Q: The target is the phosphocarrier protein HPr: MNKHKASVLMRHEVGLHARPSVKLTKLAKAFESKIDLGLSPDGPWVDAKSIVKVMATKAPKDSTIYFRAEGKDAKAALDALVMLVDGDFQDGP

The starting antibody Fv, with its heavy chain (HC) and light chain (LC) each numbered sequentially, is: VH: QVQLVQSGAEVKKPGASVKVSCKASGYTFTGPVMNWVRQAPRQGLEWMGMIGGRQDITRYAQKFKDRVTMTRDTSTSTVYMELSSLRSEDTAVYYCARAFNYLLFSAFVYWGQGTLVTVSS VL: DIVMTQTPLSLSVTPGQPASISCRSSESLLKSFGKNSLYWYLHKPGQPPQLLIYLVSNRYSGVPDRFSGSGSGTDFTLKISRVEAEDVGVYYCMQASLFTATFGGGTKVEIK

Folding the sequences together gives this model.
Amino acid sequence: MNKHKASVLMRHEVGLHARPSVKLTKLAKAFESKIDLGLSPDGPWVDAKSIVKVMATKAPKDSTIYFRAEGKDAKAALDALVMLVDGDFQDGP
Amino acid sequence: QVQLVQSGAEVKKPGASVKVSCKASGYTFTGPVMNWVRQAPRQGLEWMGMIGGRQDITRYAQKFKDRVTMTRDTSTSTVYMELSSLRSEDTAVYYCARAFNYLLFSAFVYWGQGTLVTVSS
Amino acid sequence: DIVMTQTPLSLSVTPGQPASISCRSSESLLKSFGKNSLYWYLHKPGQPPQLLIYLVSNRYSGVPDRFSGSGSGTDFTLKISRVEAEDVGVYYCMQASLFTATFGGGTKVEIK
């Protein structure tokens, strides 16, 4: 199946503020799969490719971010998103 | 000063396994992506796989997928690469190489000194 | 898997003369999530590889300005405007997709 789930602890000091949310949605948009984000294992879910909806979650430091995805690149997408959050939203060359 | 220090040279027989360690020190972020690259005699560089993130996300080159296991102990900042079912063709210098940061598609900036693994009867 | 092909296999260069190394990918690297994720390394005898160029054309810290990279899509070039003795070694291009990396076969650069 092309369905996957993942979760990751939000360690970023300001949580899903504007800048982290831009980085998250930009990364999510690089994948073809449908990707959803929530603050609980069962939702509610928002489109991880929508900066407005992602920011609106207001996920704080120390919350757990839940992802689900469906598509051919779903596993790769979730691995990348988990790594972004784990990496404190840093991107490099 | 970032350093990657690898375990010493090993001599193995065909069919055995080897586990090479790579200890990181200096100013580094917890959980950076660590890659393993090898070079057999008179051959080029060959990427084997990576491990990264606090969840130990791993990806392996297709050639090694069934024989390689990468693990990590973040409390000691040490990464391990284990290659099983060794063949003479696995004789090589094995390098760990740290990506610049947490992104999966970033430059390999810091390299270990290399570990010679010799596989012979 | 993306295959990276380097040419030539070796170069013998008079000191002070230019060198040019070609790297070709089996598919466009622009698909690697919006970036040409193409890197150049130098591997000198007795040392680990060292990064020269990242993301096609950016020199890594401490790399002399006689090194330059260019290209897009499938065709990439590393140029050394004036080869010096310390430039001897084997040069590798590398592509890095989101979850895999592939090295080219290498180009050995020697001084005549």

A: All structures and binding outcomes here are computed predictions, not measurements.

Q: The first step is HC Leu103Phe, in CDR-H3, where the leucine rests against HPr's Asp91. True or false: this variant and the starting design bind about equally?

A: True, as predicted. The phenylalanine lies against HPr's Met83 and Leu84 instead, apparently an even trade. The starting design remains the reference, the best so far.

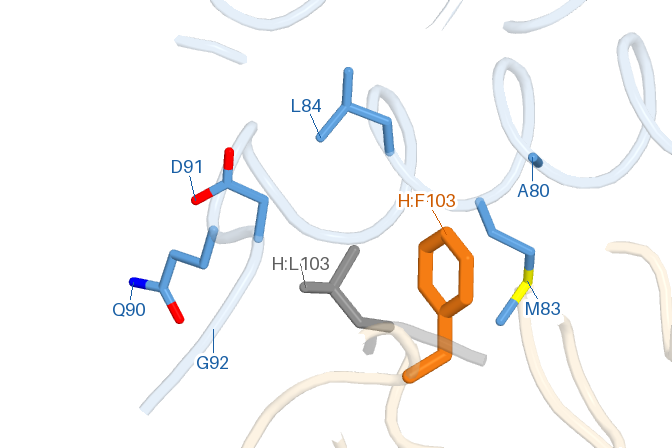
HC Leu103Phe, with the old side chain gray, the new one orange, and HPr residues including Met83, Leu84 and Asp91 blue. These views use one predicted model apiece and draw its polar contacts as dashes; the text follows the consensus of the predictions, so the two can differ.

Q: HC Gly52 grazes HPr's Met83, while HC Phe100 and Leu103 meet its Pro93 and Asp91. Does HC Gly52Ala/Phe100Leu/Leu103Phe improve binding, or is it a liability?

A: Neither; it is predicted to be neutral. The new alanine and phenylalanine both contact HPr's Met83, and the leucine keeps its Pro93 covered. HC Arg59 also nears HPr's Lys75, and their like charges may offset the added packing.

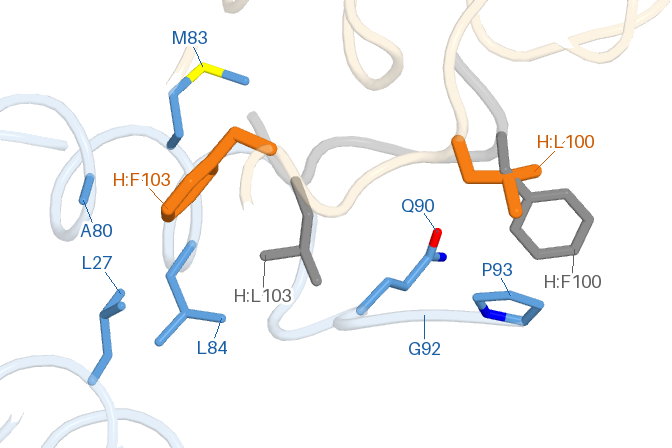
HC Leu103Phe and Phe100Leu, with HPr's Met83, Leu84 and Pro93.

Q: HC Arg54, in CDR-H2, lies against HPr's Arg11 and Asp86, and its backbone hydrogen-bonds to that aspartate. Would I regret ordering HC Arg54Glu?

A: Probably; predicted binding is far worse. The variant cannot be placed reliably, so its contacts are unknown. Glutamate might suit HPr's positive Arg11, but repulsion from Asp86 beside it could outweigh that.

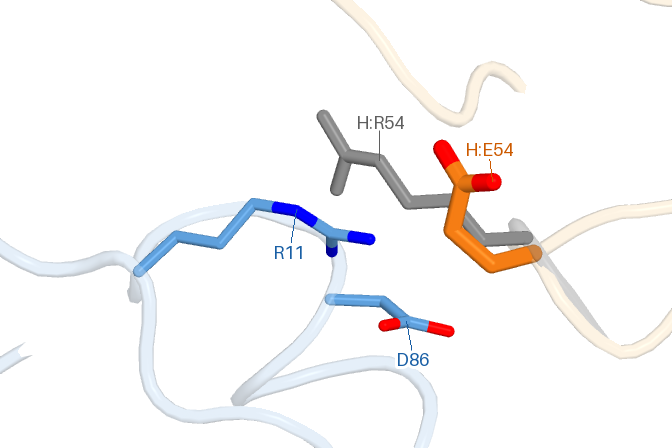
HC Arg54Glu, with HPr's Arg11 and Asp86.

Q: LC Phe33, in CDR-L1, sits on HPr's Ala30. Is binding weaker or stronger with LC Phe33Ile?

A: Neither, in the prediction. Isoleucine touches HPr's Ala30 and Phe31, suggesting that a smaller hydrophobic side chain serves as well as the ring here.

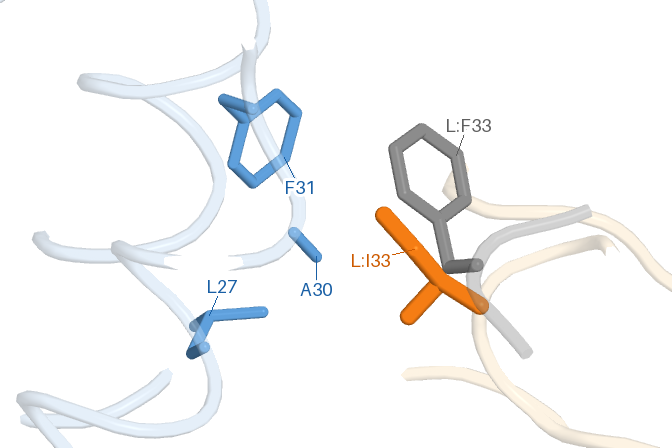
LC Phe33Ile, with HPr's Leu27, Ala30 and Phe31.

Q: Next is HC Gln55His with LC Ser32Pro/Val56Ala. The glutamine hydrogen-bonds to HPr's Ser7 backbone and touches its Val82; neither LC residue has a steady contact. I claim binding matches the reference. True or false?

A: False; the variant is predicted to bind worse. Histidine bonds to HPr's Asp86 instead, proline meets its Ala30, and alanine makes no lasting contact. HC Ile57 loses HPr's Val82, and HC Arg59 approaches its positive Lys75. Losing the backbone bond may matter, but the mutations are not separated here.

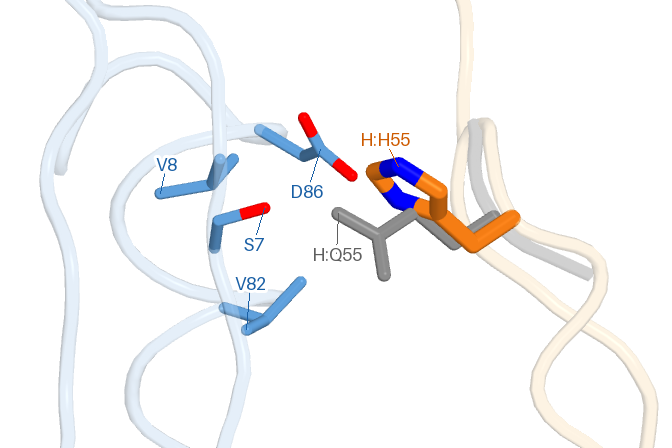
HC Gln55His, with HPr's Ser7, Val82 and Asp86.

Q: Take HC Gln55Ser/Leu103Phe with LC Val56Ala. The glutamine holds HPr's Ser7 and Val82, the leucine its Asp91, and the valine nothing consistently. Improvement or liability?

A: A large predicted liability, with no dependable bound structure. HC Leu103Phe alone is neutral, so suspicion falls on the other mutations; serine may be too short to reach HPr's backbone.

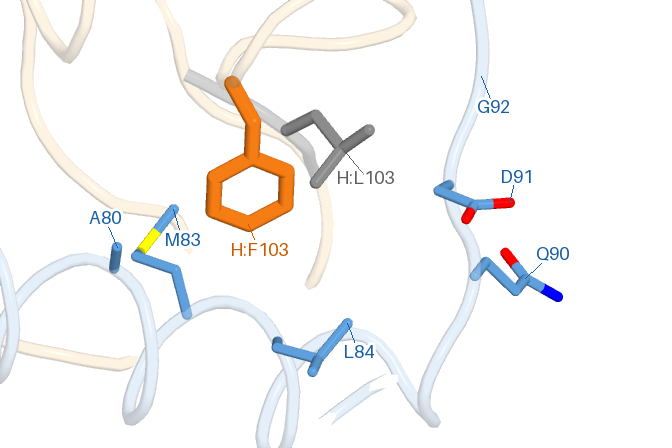
HC Leu103Phe, with the variant overlaid on the reference pose near HPr's Met83, Leu84 and Asp91.

Q: LC Ser32, in CDR-L1, has no stable partner on HPr. Weaker or stronger with LC Ser32Leu?

A: Stronger, by prediction, and this becomes the reference. Leucine reaches HPr's Leu27 and Ala30, plausibly covering a nonpolar helix surface that serine cannot. Elsewhere, HC Arg59 settles against HPr's Ala76, HC Phe105 replaces HC Phe100 and LC Tyr54 on HPr's Pro93, and HC Leu103 leaves HPr's Asp91.

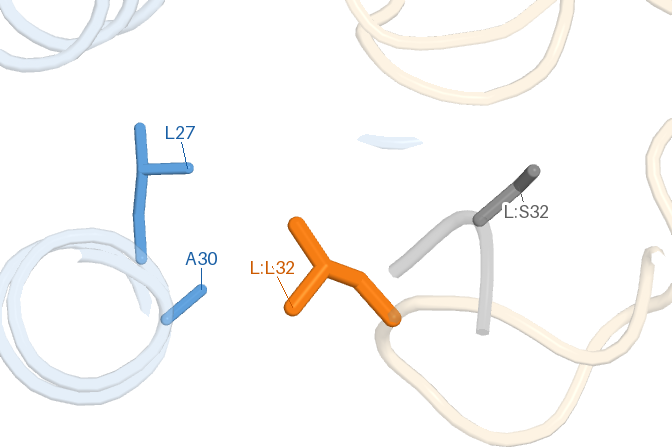
LC Ser32Leu, with the old binder overlaid on the new pose beside HPr's Leu27 and Ala30.

Q: HC Phe105Glu replaces that CDR-H3 ring now on HPr's Pro93. True or false: it binds about as well as the new reference?

A: True, according to the prediction. Glutamate only brushes HPr's Asp91. HC Arg54 loses its backbone bond to HPr's Asp86, and LC Phe33 comes off HPr's Asp91. The contacts do not explain why these losses are tolerated, and the mutation is not kept.

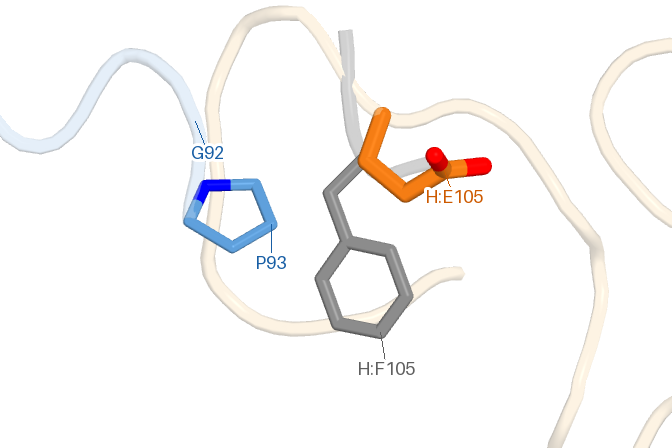
HC Phe105Glu, with HPr's Gly92 and Pro93.

Q: Consider HC Gly52Ala/Gln55His/Phe100Leu. The glycine skims HPr's Met83, the glutamine engages its Ser7 and Val82, and the phenylalanine now lacks a steady partner. Does this help binding or hurt it?

A: It hurts predicted binding badly. Alanine presses on HPr's Met83, histidine keeps its Val82 but loses its Ser7, and leucine stays unengaged. HC Arg59 also loses its packing against HPr's Ala76, and LC Tyr54 takes over HPr's Pro93 from HC Phe105. The CDR-H2 mutations seem the likelier causes, since both touch the target.

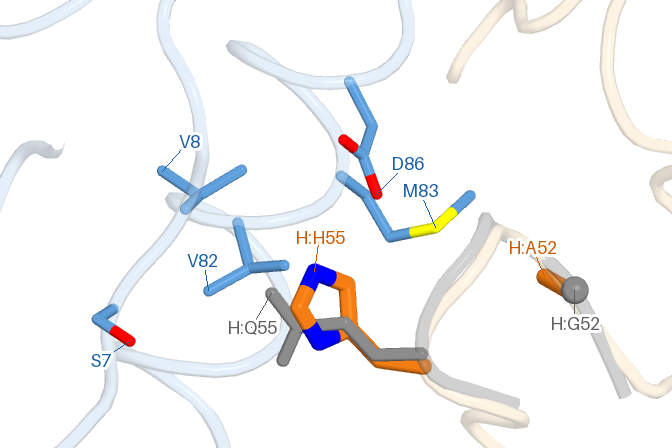
HC Gln55His and Gly52Ala, with HPr's Ser7, Val82 and Met83.

Q: HC Gly53 and Asn101 lightly touch HPr around Met83 and Asp86, while HC Arg54 engages its Arg11 and Asp86. Is HC Gly53Trp/Arg54Tyr/Asn101Gln an order I'd regret?

A: Probably; computed binding is much worse, and the binder shifts position. Tryptophan finds no steady contact, tyrosine lies on HPr's Arg11 and Asp86, and glutamine skims its tail from Gln90 to Gly92. Added bulk or the lost charge could be responsible.

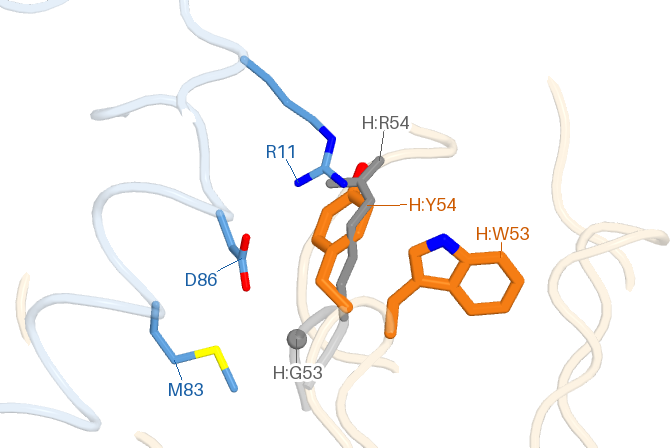
HC Arg54Tyr and Gly53Trp, with HPr's Arg11, Met83 and Asp86.

Q: What about HC Gly52Ala alone, where the glycine just reaches HPr's Met83: weaker or stronger?

A: Weaker, as modelled. The added methyl group contacts HPr's Met83, but HC Arg59 no longer rests on its Ala76. The methyl may nudge the loop, at a cost that depends on context, since the earlier combination with HC Phe100Leu/Leu103Phe is neutral.

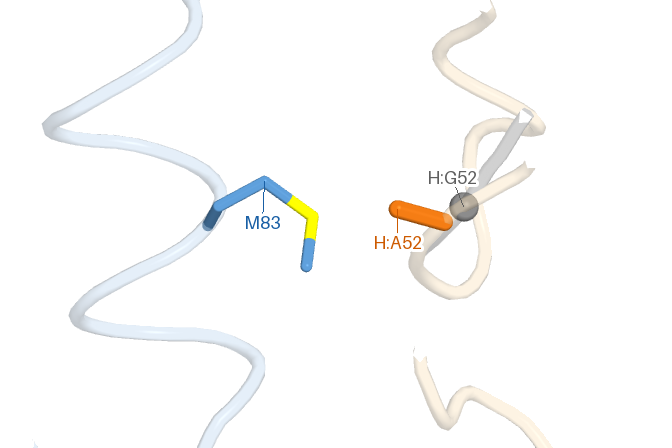
HC Gly52Ala, with HPr's Met83.

Q: Now HC Arg59Phe/Leu103Phe/Leu104Phe. The arginine forms a salt bridge with HPr's Asp79 and touches its Ala76, bonding to the backbone there. HC Leu103 contacts HPr's Leu27 and Leu84, and HC Leu104 grazes its Asp91. True or false: binding stays about equal?

A: False; predicted binding improves, making this the reference. HC Phe59 lies on HPr's Asp79 and Ala80, HC Phe103 on its Gly87, and HC Phe104 on its Met83, Leu84 and Asp91. LC Lys35 gains a salt bridge to that Asp91, while HC Phe100 and LC Tyr54 replace HC Phe105 on HPr's Pro93. Broad rings may cover the helix well enough to repay the arginine's lost bonds, though no single mutation can take the credit.

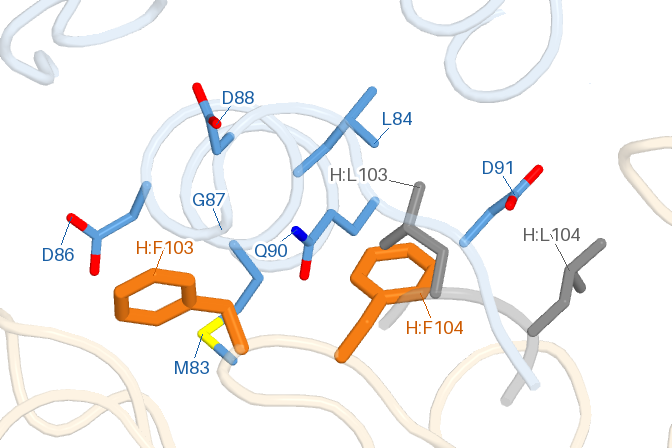
HC Leu103Phe and Leu104Phe, with the old binder overlaid on the new pose near HPr's Met83, Leu84, Gly87 and Asp91.

Q: HC Gln55 still holds HPr's Ser7 and Val82, HC Tyr102 brushes its Gln90, and LC Lys31 has no regular contact. Is HC Gln55His/Tyr102Val with LC Lys31Arg a gain or a liability?

A: A severe liability, in the prediction. Histidine retains only HPr's Val82, valine meets its Gly87, and the new arginine stays unengaged. HC Arg54 also loses a bond to the backbone of HPr's Asp86, so disrupted CDR-H2 hydrogen bonding may contribute.

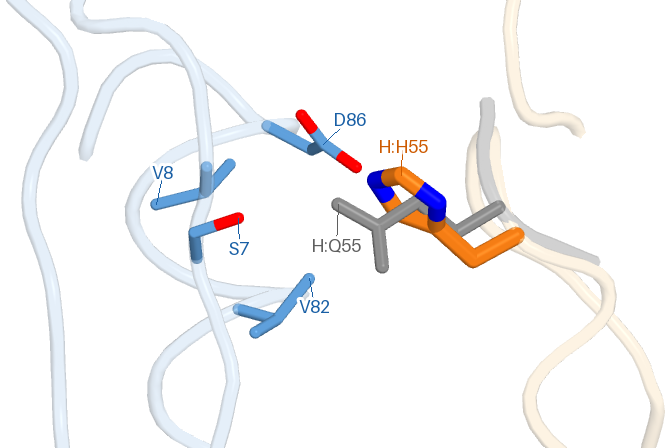
HC Gln55His from the combined variant, with HPr's Ser7, Val82 and Asp86.

Q: Would I regret HC Gln55His by itself, replacing just the glutamine on HPr's Ser7 and Val82?

A: Probably; binding is expected to worsen. Histidine stays on HPr's Val82 without bonding to its Ser7, and neighbouring HC Arg54 loses its hydrogen bonds and salt bridge to HPr's Asp86. Glutamine's flexible amide seems both to anchor the loop and to help position that arginine.

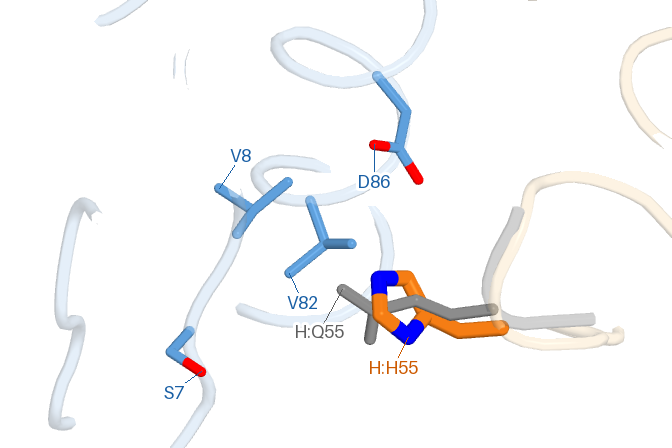
HC Gln55His alone, with HPr's Ser7, Val82 and Asp86.

Q: HC Arg54 grips HPr's Asp86 beside its Arg11, HC Ile57 covers its Asp79, Val82 and Met83, and LC Phe99, in CDR-L3, meets its Ala80 and Met83. Weaker or stronger with HC Arg54Gln/Ile57Leu and LC Phe99Asn?

A: Far weaker, by prediction. The new glutamine hydrogen-bonds to HPr's Asp86 and Leu9 backbone but cannot form a salt bridge. Leucine loses HPr's Asp79, asparagine has no stable contact, and HC Gln55 slips off HPr's Val82. The new hydrogen bonds apparently cannot replace the lost charge pairing and hydrophobic cover.

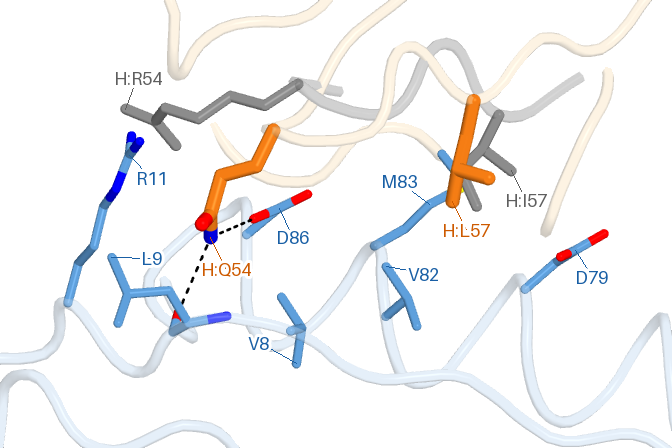
HC Arg54Gln and Ile57Leu, with HPr's Leu9, Arg11, Val82, Met83 and Asp86.

Q: Which design is best overall?

A: The one carrying LC Ser32Leu and HC Arg59Phe/Leu103Phe/Leu104Phe, which has a confidently modelled interface and is predicted to bind far better than the start: VH: QVQLVQSGAEVKKPGASVKVSCKASGYTFTGPVMNWVRQAPRQGLEWMGMIGGRQDITFYAQKFKDRVTMTRDTSTSTVYMELSSLRSEDTAVYYCARAFNYFFFSAFVYWGQGTLVTVSS VL: DIVMTQTPLSLSVTPGQPASISCRSSESLLKLFGKNSLYWYLHKPGQPPQLLIYLVSNRYSGVPDRFSGSGSGTDFTLKISRVEAEDVGVYYCMQASLFTATFGGGTKVEIK

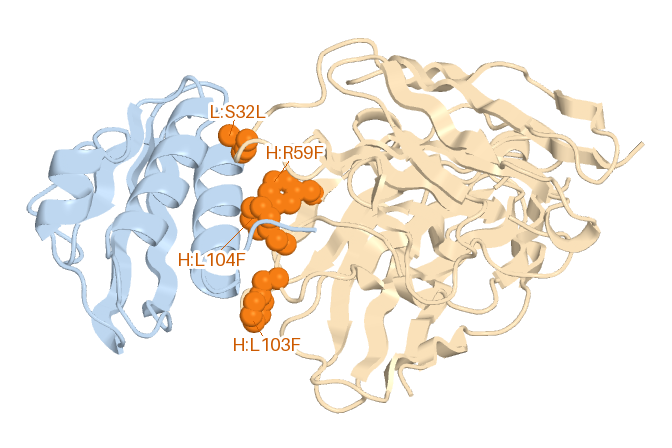
The final complex, with HPr pale blue, the binder pale orange, and side chains that differ from the start as orange spheres.

Q: What does HPr want from a binder?

A: The predictions favor hydrophobic cover on its helices: LC Leu32 on HPr's Leu27, and HC Ile57, HC Phe59, HC Phe103, HC Phe104 and LC Phe99 along its Asp79 to Gly87 stretch. The three new rings are supported only as a group. At HPr's tail, Asp91 pairs with positive LC Lys35, and Pro93 lies against HC Phe100, LC Tyr54 and LC Leu55, with a backbone bond to LC Tyr39.

They also favor specific polar anchors: glutamine at HC 55 for HPr's Ser7 backbone, and arginine at HC 54 for its Asp86. They argue against glutamate at HC 54, histidine at HC 55 and, depending on context, alanine at HC 52, even though that alanine adds contact.